# Nanobody recognition of the UPF0178 protein mlr0875

The target is mlr0875, a protein of the UPF0178 family. The site considered here is a mostly helical surface that includes a short loop.

Target sequence: MPAPTIYVDADACPVKAEVEKVAERLGVVVTYVSNGGLRPSRDPMIRNVVVSKGADAADDWIVENAKSNDVVVTADIPLAARAVALGAHVLGPTGRPFTPETIGMAVAMRDLKQHLRETGESKGYNASFAPQDRSRFLGELDRILRRALKSATPG

Starting nanobody: QVQLVESGGGMVQPGGSLRLSCAASGFTGLLTWESWVRRAPGKGPEWVSSINLPGGSTLYADSVKGRFTISRDNAKNTLYLQMNSLKPEDTALYYCAKINVTIKGVRTDWGQGTQVTVSS

The predicted pose of the binder on its target:
């Protein structure tokens, strides 16, 4: 089993610094996936992948390239669900893990919120990101990566 | 193809009980959640409860915790919602939903709904 890689849906990721801190400490490659605009890194452990424009291009790329035991960082519920189905470890920027046990509720809540916001309520998600989210995200990512590294076969 | 048929709705007095059933046919995903969602008069849809397959982990909305119990019979492929201590605010059209999560995407299939009315 190869060492895990972190894939980041980079378009709306407020925790890139936190991802890089944990990844550097644990020796894990980070791949940022976006439709452009990321500054190149000189760190060979940080990769930038640019995908075509389109609402789901980054999502599709991540699902096509991530493997079981990899880590996916995303706030996007459809991507989180697909990554969970792939067997990846999935973590939101607020430090919220998505698991096989809870992903169905996350999808159902997304559907309910969309129905309740049928006219122009596109806010609220920015108001829910707070400074303590960074600390929770750091702790959760560290735990997830240590577990994923233990599952990887030396080699 | 997934098909969902709800039953067990009806009229009941406050404090009463009802048991809803949702018979499902077809199983299409390795990661599947089954859920109850309700739509009250003059309000939008509200998630009520979910159970995953095959692990049986359950989740409840705060408004129904302690009163409602979700369960399923895997042999009959049937989802249940036991509703106790019913209140007038539980009056709604109750839908069952099956959420299939795959690497290709997420698909939610809905039933037609069964009416629950709690009134004197």
């Amino acid at each position: 089993m190869p060492a895990p890689t972190i894939y980041v849906d980079a378009d709306a990721c407020p925790v890139k610094a936190e991802v890089e801190k944990v990844a550097e400490r644990l020796g894990v490659v980070v791949t940022y996936v976006s439709n452009g605009g990321l500054r190149p890194s000189r760190d060979p452990m940080i990769r930038n992948v640019v995908v075509s424009k389109g609402a789901d291009a980054a999502d599709d790329w991540i699902v096509e390239n991530a493997k079981s035991n990899d880590v996916v960082v995303t706030a996007d519920i459809p991507l989180a669900a697909r990554a969970v189905a792939l067997g990846a470890h999935v973590l939101g920027p607020t430090g919220r893990p998505f698991t096989p046990e809870t992903i169905g509720m996350a999808v159902a809540m997304r559907d309910l919120k969309q129905h309740l916001r049928e006219t122009g309520e596109s806010k609220g998600y920015n108001a829910s990101f707070a400074p303590q989210d960074r600390s929770r995200f750091l702790g959760e990512l560290d735990r997830i990566l240590r577990r994923a590294l233990k599952s990887a076969t030396p080699g | 193809q997934v098909q969902l048929v709800e039953s067990g709705g009806g009229m009941v007095q406050p404090g009463g009980s009802l048991r809803l059933s949702c018979a499902a046919s077809g199983f299409t995903g390795l990661l599947t959640w089954e859920s109850w969602v309700r739509r009250a008069p003059g309000k939008g849809p509200e998630w009520v409860s979910s159970i995953n397959l095959p692990g049986g982990s359950t989740l409840y909305a705060d408004s129904v915790k302690g009163r409602f119990t979700i369960s399923r019979d895997n042999a009959k492929n049937t989802l249940y919602l036991q509703m106790n201590s019913l209140k007038p605010e539980d009056t709604a059209l109750y839908y069952c939903a099956k959420i299939n999560v795959t690497i290709k995407g997420v698909r939610t299939d809905w039933g037609q709904g069964t009416q629950v009315t709690v009134s004197s």

On the target, Ala81, Arg82, Ala85 and Leu86 form a patch near Val63, while the loop from Pro100 to Thr102 leads into a helical stretch from Ile103 to Leu116. The nanobody meets this surface with its complementarity-determining regions (CDRs) and its framework. Both chains are numbered sequentially, without an antibody scheme.

All structures and binding effects described here are computed, and none is measured. Each candidate adds mutations to the parent, the best nanobody so far.

## Isoleucine 99 to tyrosine

Ile99 of CDR3 rests against target Gly104, Val107 and Ala108. Tyrosine in its place is disfavored by the calculation. No reliable bound arrangement emerges, possibly because the ring is too bulky to lie so close to the helix.

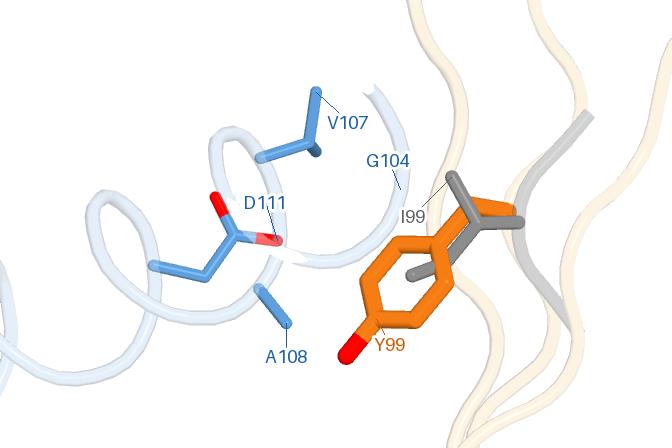
Isoleucine 99 (gray) to tyrosine (orange), with target Gly104, Val107, Ala108 and Asp111 (blue). The close-ups each come from a single predicted structure, whose polar contacts are dashed; only those that persist from model to model count as bonds in the text.

## Leucine 59 to serine, threonine 102 to tyrosine

Leu59 in CDR2 has no steady partner, and Thr102 in CDR3 grazes target Arg82 and Ala85. The double mutant is a poorer predicted binder. Ser59 only brushes target Glu101, and Tyr102 target Arg82. Binder Val101 and Val106 gain packing, but binder Ile103 leaves target Leu86, suggesting an unhelpful shift of CDR3.

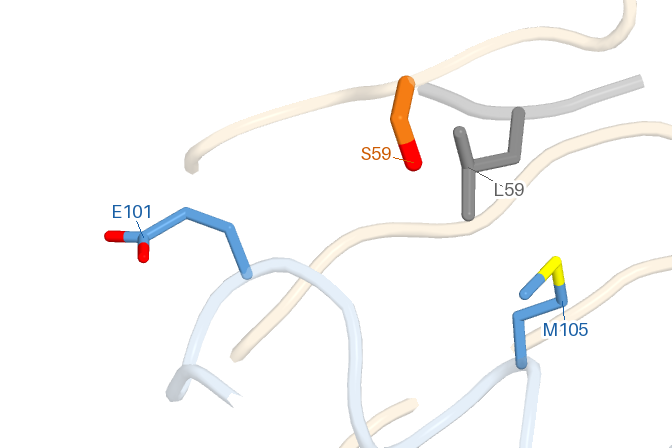
Leucine 59 to serine, with target Glu101 and Met105.

## Tryptophan 33 to tyrosine

Trp33 of CDR1 covers target Pro100, Ile103 and Gly104 and hydrogen-bonds to the proline's backbone. The calculation favors tyrosine, and this candidate becomes the parent. Tyr33 keeps the packing on target Ile103 and Gly104 but loses both interactions with the proline. The contacts do not explain the gain, though a smaller ring may fit more easily where the helix begins.

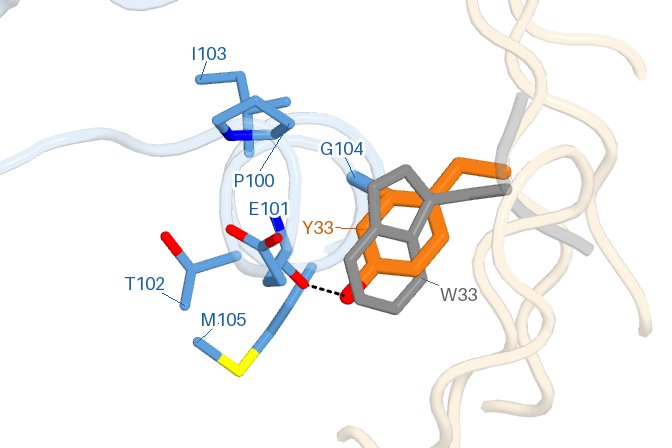
Tryptophan 33 to tyrosine, with target Pro100 through Met105.

## Serine 57 to lysine, isoleucine 99 to asparagine, threonine 108 to histidine

Ser57 of CDR2 makes no lasting contact. In CDR3, Ile99 lies on target Gly104, Val107 and Ala108, while Thr108 packs against target Asp111 and hydrogen-bonds to it. Together the mutations are disfavored by the calculation.

Lys57 grazes target Glu101, and His108 preserves the threonine's interactions. Asn99 bonds to target Asp111 but packs only on target Val107, which binder Val106 releases. The new hydrogen bond may not repay the lost nonpolar contact.

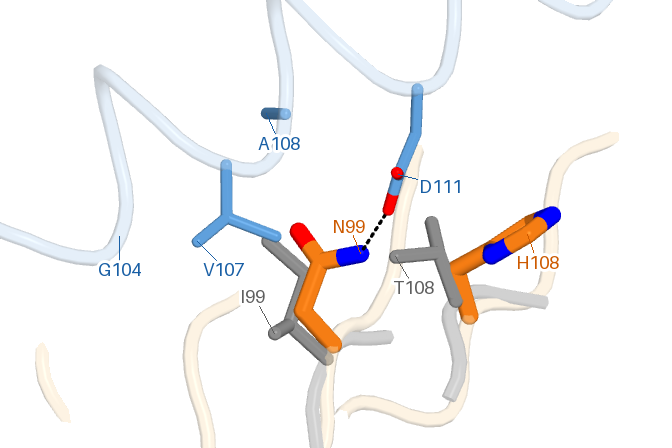
Isoleucine 99 to asparagine and threonine 108 to histidine, with target Val107 and Asp111.

## Valine 101 to glutamate, threonine 108 to asparagine

In the parent's CDR3, Val101 touches target Ala81 and Thr108 bonds to target Asp111. Replacing both gives a far poorer predicted binder, with no dependable pose. A carboxylate on a nonpolar patch is a plausible cause, although the asparagine may contribute.

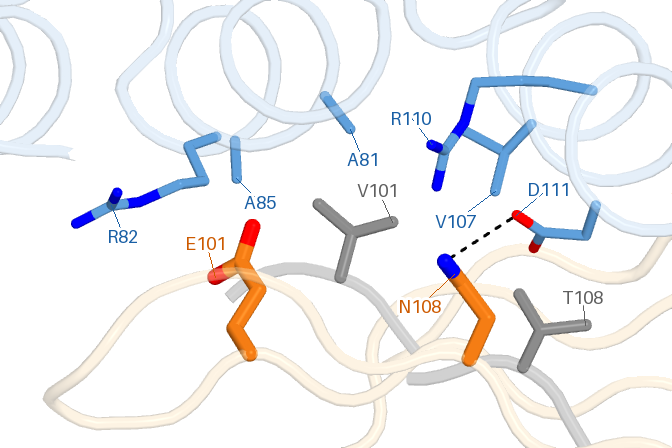
Valine 101 to glutamate and threonine 108 to asparagine, with target Ala81 and Asp111.

## Isoleucine 99 to glutamate

This mutation puts a charge where binder Ile99 meets target Gly104, Val107 and Ala108. It is strongly disfavored by the calculation. Glu99 reaches the same residues, so the penalty probably comes from stripping water off a carboxylate that none of them can neutralize.

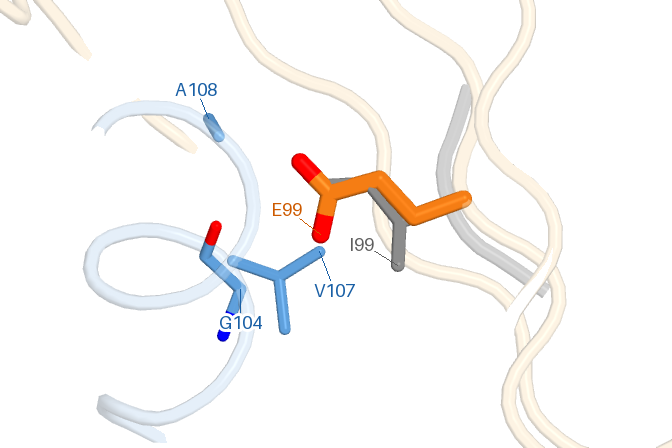
Isoleucine 99 to glutamate, with target Gly104, Val107 and Ala108.

## Tyrosine 33 to aspartate, threonine 108 to histidine

Binder Tyr33 lies over target Ile103 and Gly104, and binder Thr108 engages target Asp111. The calculation heavily disfavors this pair and cannot place the nanobody with confidence. Since His108 keeps its hydrogen bond in an earlier candidate, suspicion falls on trading a ring for a short acid, though that mutation is not tested alone.

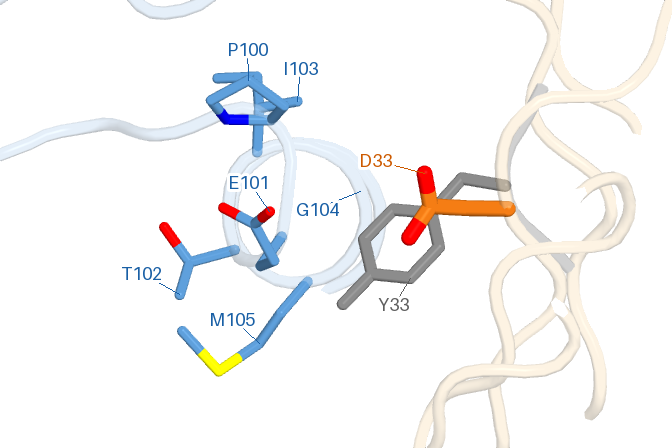
Tyrosine 33 to aspartate, with target Pro100 through Met105.

## Isoleucine 103 to leucine

Ile103 of CDR3 touches target Leu86, and its backbone hydrogen-bonds to target Arg82. With leucine, predicted binding is essentially unchanged, and the parent stays. Leu103 retains both interactions and also reaches target Val63 and Ala85, so a longer list of contacts need not bring an advantage.

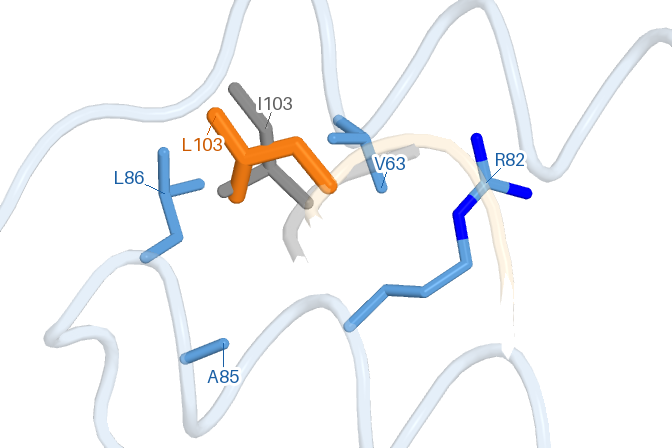
Isoleucine 103 to leucine, with target Val63, Arg82, Ala85 and Leu86.

## Tyrosine 33 to arginine, serine 50 to tyrosine, isoleucine 99 to proline

Between them, binder Tyr33 and Ile99 cover target Ile103, Gly104, Val107 and Ala108, while Ser50 of CDR2 skims target Met105. This candidate is a much poorer predicted binder, and its pose is uncertain. Arginine adds charge, tyrosine adds bulk and proline constrains the backbone; any of these could disrupt the fit.

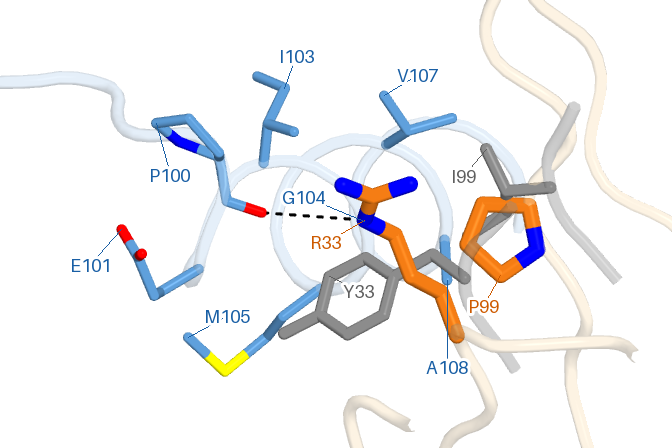
Tyrosine 33 to arginine and isoleucine 99 to proline, with target Ile103, Gly104, Val107 and Ala108.

## Glycine 55 to serine, valine 101 to isoleucine

Gly55 in CDR2 has no stable contact, whereas binder Val101 sits on target Ala81. The result is a better predicted binder, and both mutations pass into the parent.

Ser55 remains unengaged, but Ile101 spans target Ala81 and Ile103. Binder Leu31 gains target Val84 as binder Ile99 loses target Gly104. Isoleucine's extra carbon may fill space between the helices, although a contribution from serine cannot be excluded.

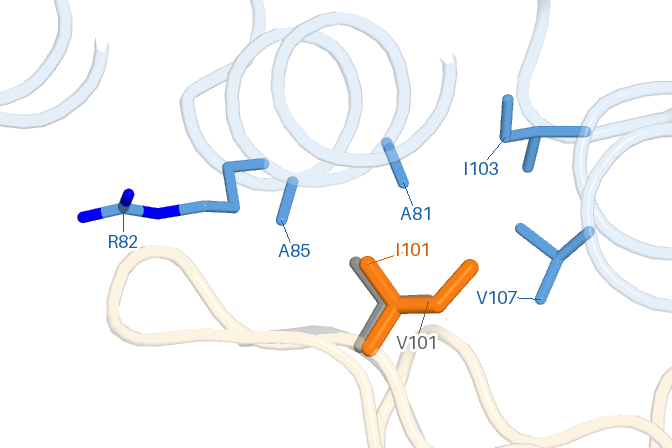
Valine 101 to isoleucine, with target Ala81, Ala85 and Ile103.

## Asparagine 100 to aspartate

Asn100 of CDR3 has no persistent target contact. Aspartate here is disfavored by the calculation. It too finds no partner, while binder Ile103 exchanges target Ala85 for Val63. Direct contacts offer no explanation; the charge may alter the loop's shape.

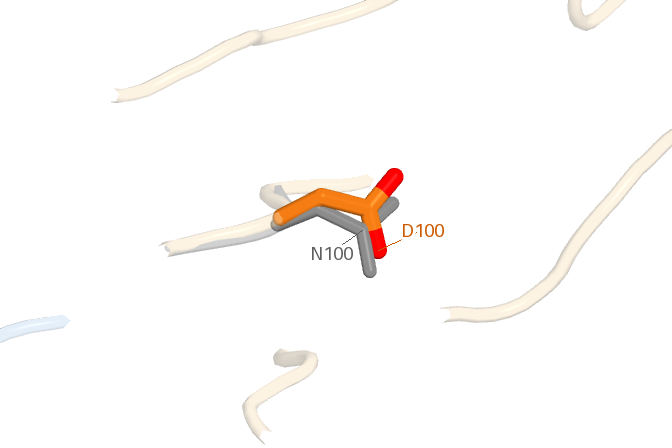
Asparagine 100 to aspartate, with no target residue near enough to draw.

## Serine 35 to tyrosine, isoleucine 101 to leucine, valine 106 to tyrosine

Ser35 of CDR1 brushes target Ala108. In CDR3, Ile101 meets target Ala81 and Ile103, and Val106 meets target Val107. The calculation strongly disfavors the combination.

Yet Tyr35 packs against target Ala108, Leu101 keeps the isoleucine's partners, and Tyr106 adds target Pro78 and a hydrogen bond to target Arg110. Binder Asn52 also bonds to the backbone of target Pro100. These gains leave the outcome unexplained, though binder Thr108 loses its packing on target Asp111, perhaps through crowding by the new rings.

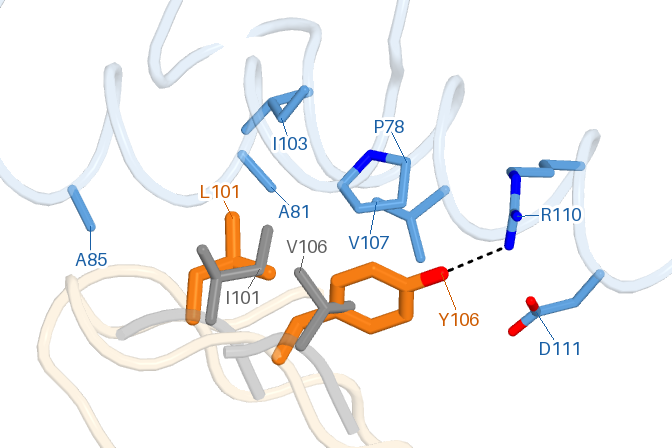
Isoleucine 101 to leucine and valine 106 to tyrosine, with target Pro78, Ala81, Val107 and Arg110.

## Threonine 102 to tyrosine, lysine 104 to tyrosine

Both CDR3 residues lightly touch target Arg82, and the threonine also grazes target Ala85. Two tyrosines make a poorer predicted binder. Neither ring does more than skim the arginine. Binder Leu30, Tyr33 and Ile99 gain packing, but binder Ile103 loses target Ala85, so the bulk may disturb this part of CDR3.

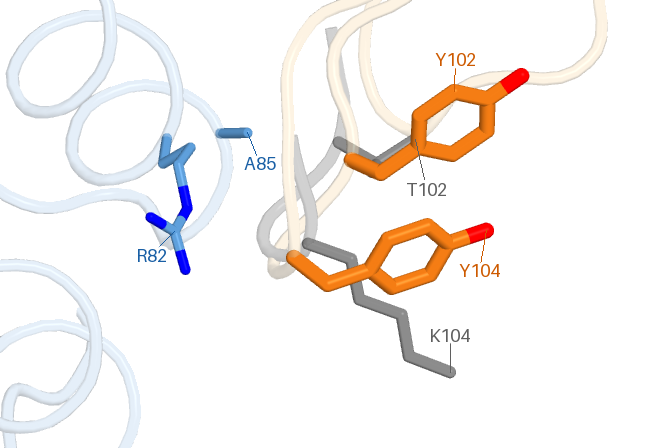
Threonine 102 to tyrosine and lysine 104 to tyrosine, with target Arg82 and Ala85.

## Leucine 30 to isoleucine, proline 54 to glutamine, isoleucine 103 to leucine

Leu30 of CDR1 and Pro54 of CDR2 lack steady partners. Binder Ile103 rests on target Ala85 and Leu86, with its backbone bonded to target Arg82. This candidate is favored by the calculation and becomes the parent.

Ile30 now meets target Ala85, Leu103 adds target Val63 to the existing interactions, and Gln54 stays free. Fuller coverage of this nonpolar patch may account for the gain. Because Leu103 alone is neutral in an earlier parent, the credit cannot simply go to it.

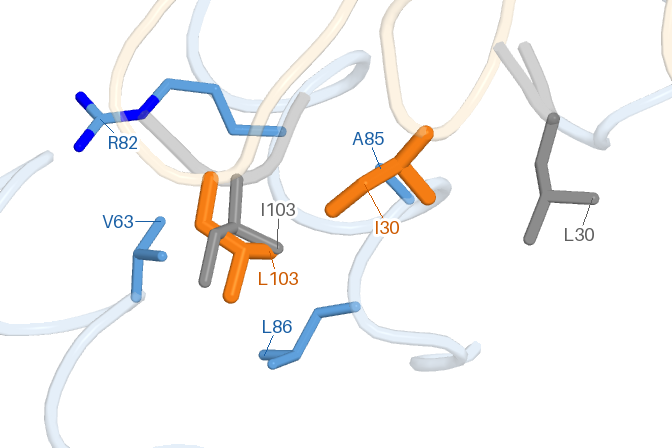
Leucine 30 to isoleucine and isoleucine 103 to leucine, with target Val63, Ala85 and Leu86.

## Leucine 31 to valine, tyrosine 33 to valine

In this parent's CDR1, Leu31 touches target Val84 and Ala85, while Tyr33 covers target Ile103 and Gly104 and bonds to the backbone of target Pro100. Shortening both yields a poorer predicted binder.

Val31 disengages, Val33 retains only target Gly104, and binder Ile30 leaves target Ala85. The valines seem too short, and gains elsewhere, including a salt bridge from binder Arg39 to target Glu121, apparently fail to compensate.

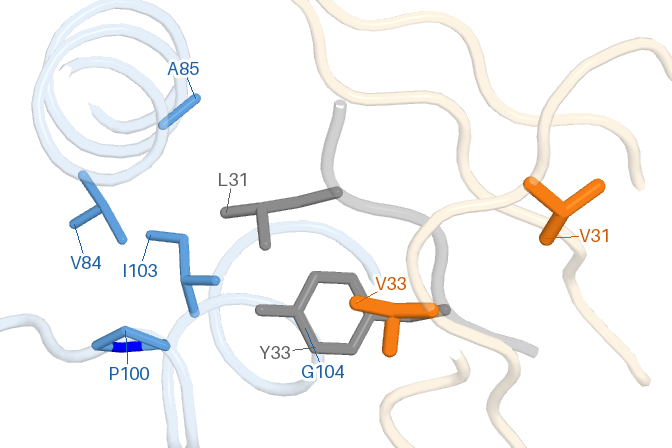
Leucine 31 to valine and tyrosine 33 to valine, with target Val84, Ala85, Ile103 and Gly104.

## Asparagine 52 to leucine, glycine 105 to arginine

Asn52 of CDR2 just reaches target Pro100, as Gly105 of CDR3 does target Arg82. The calculation shows no clear preference, so the parent is retained. Leu52 settles against the proline and binder Val106 gains target Pro78, while Arg105 remains peripheral. The added packing may be worth little, or may be offset by repulsion between the arginines.

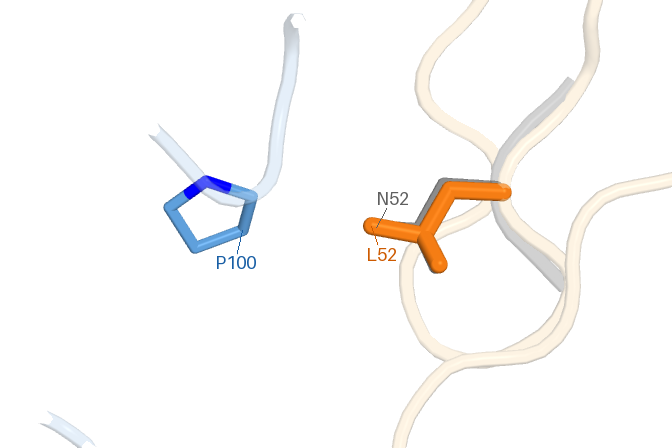
Asparagine 52 to leucine, with target Pro100.

## Tyrosine 33 to histidine, leucine 59 to isoleucine, lysine 104 to glutamate

Binder Tyr33 engages target Pro100, Ile103 and Gly104, binder Leu59 now lies on target Met105, and binder Lys104 grazes target Arg82. Predicted binding stays about level, and the mutations are not kept.

His33 reproduces the tyrosine's packing and hydrogen bond, suggesting that another compact polar ring can serve. Ile59 moves to target Thr102, and Glu104 only brushes the arginine. Binder Ile30 and Leu31 lose their packing, perhaps balanced by a bond from binder Ser35 to the backbone of target Gly104 and new framework contacts with target Met109.

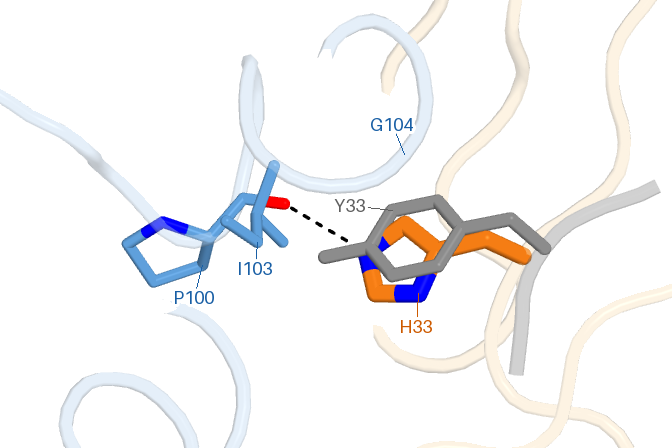
Tyrosine 33 to histidine, with target Pro100, Ile103 and Gly104.

## The resulting nanobody

The best candidate carries leucine 30 to isoleucine, tryptophan 33 to tyrosine, proline 54 to glutamine, glycine 55 to serine, valine 101 to isoleucine and isoleucine 103 to leucine. It is a far better predicted binder than the starting nanobody, and its interface is modelled with confidence.

Final sequence: QVQLVESGGGMVQPGGSLRLSCAASGFTGILTYESWVRRAPGKGPEWVSSINLQSGSTLYADSVKGRFTISRDNAKNTLYLQMNSLKPEDTALYYCAKINITLKGVRTDWGQGTQVTVSS

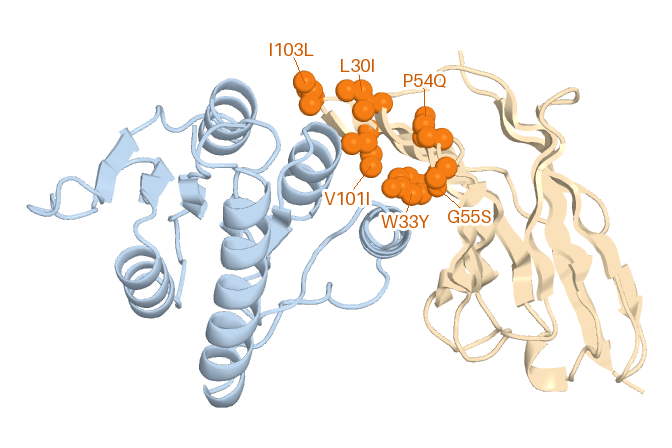
The final complex, with the target pale blue, the nanobody pale orange and side chains that differ from the start as orange spheres.

## What the target asks of a binder

The predictions favor medium-sized aliphatic side chains against the helices. In CDR3, these are Ile99 on target Val107 and Ala108, Ile101 on target Ala81, Val106 on target Val107, and leucine or isoleucine at 103 beside target Leu86. In CDR1, Ile30 and Leu31 cover the patch at target Val84 and Ala85. At binder position 33, tyrosine is preferred to tryptophan, the only gain traced to a single mutation, and histidine appears tolerated.

The framework's Val37, Arg39, Pro45, Trp47 and Trp110, none of them varied, join binder Leu59 in covering the target from Met105 to Leu116. Modelled hydrogen bonds link binder Tyr33 to the backbone of target Pro100, the backbone of binder Leu103 to target Arg82, and binder Thr108 to target Asp111.

On the binder, the calculation disfavors an acid or a large ring at 99 and aspartate at 100. Evidence from combined mutations also argues against charge at 33 or 101, short side chains at 31 and 33, and extra tyrosines around the interface. Overall, the predictions favor side chains matched in size and polarity to this largely nonpolar surface over those that merely add contacts.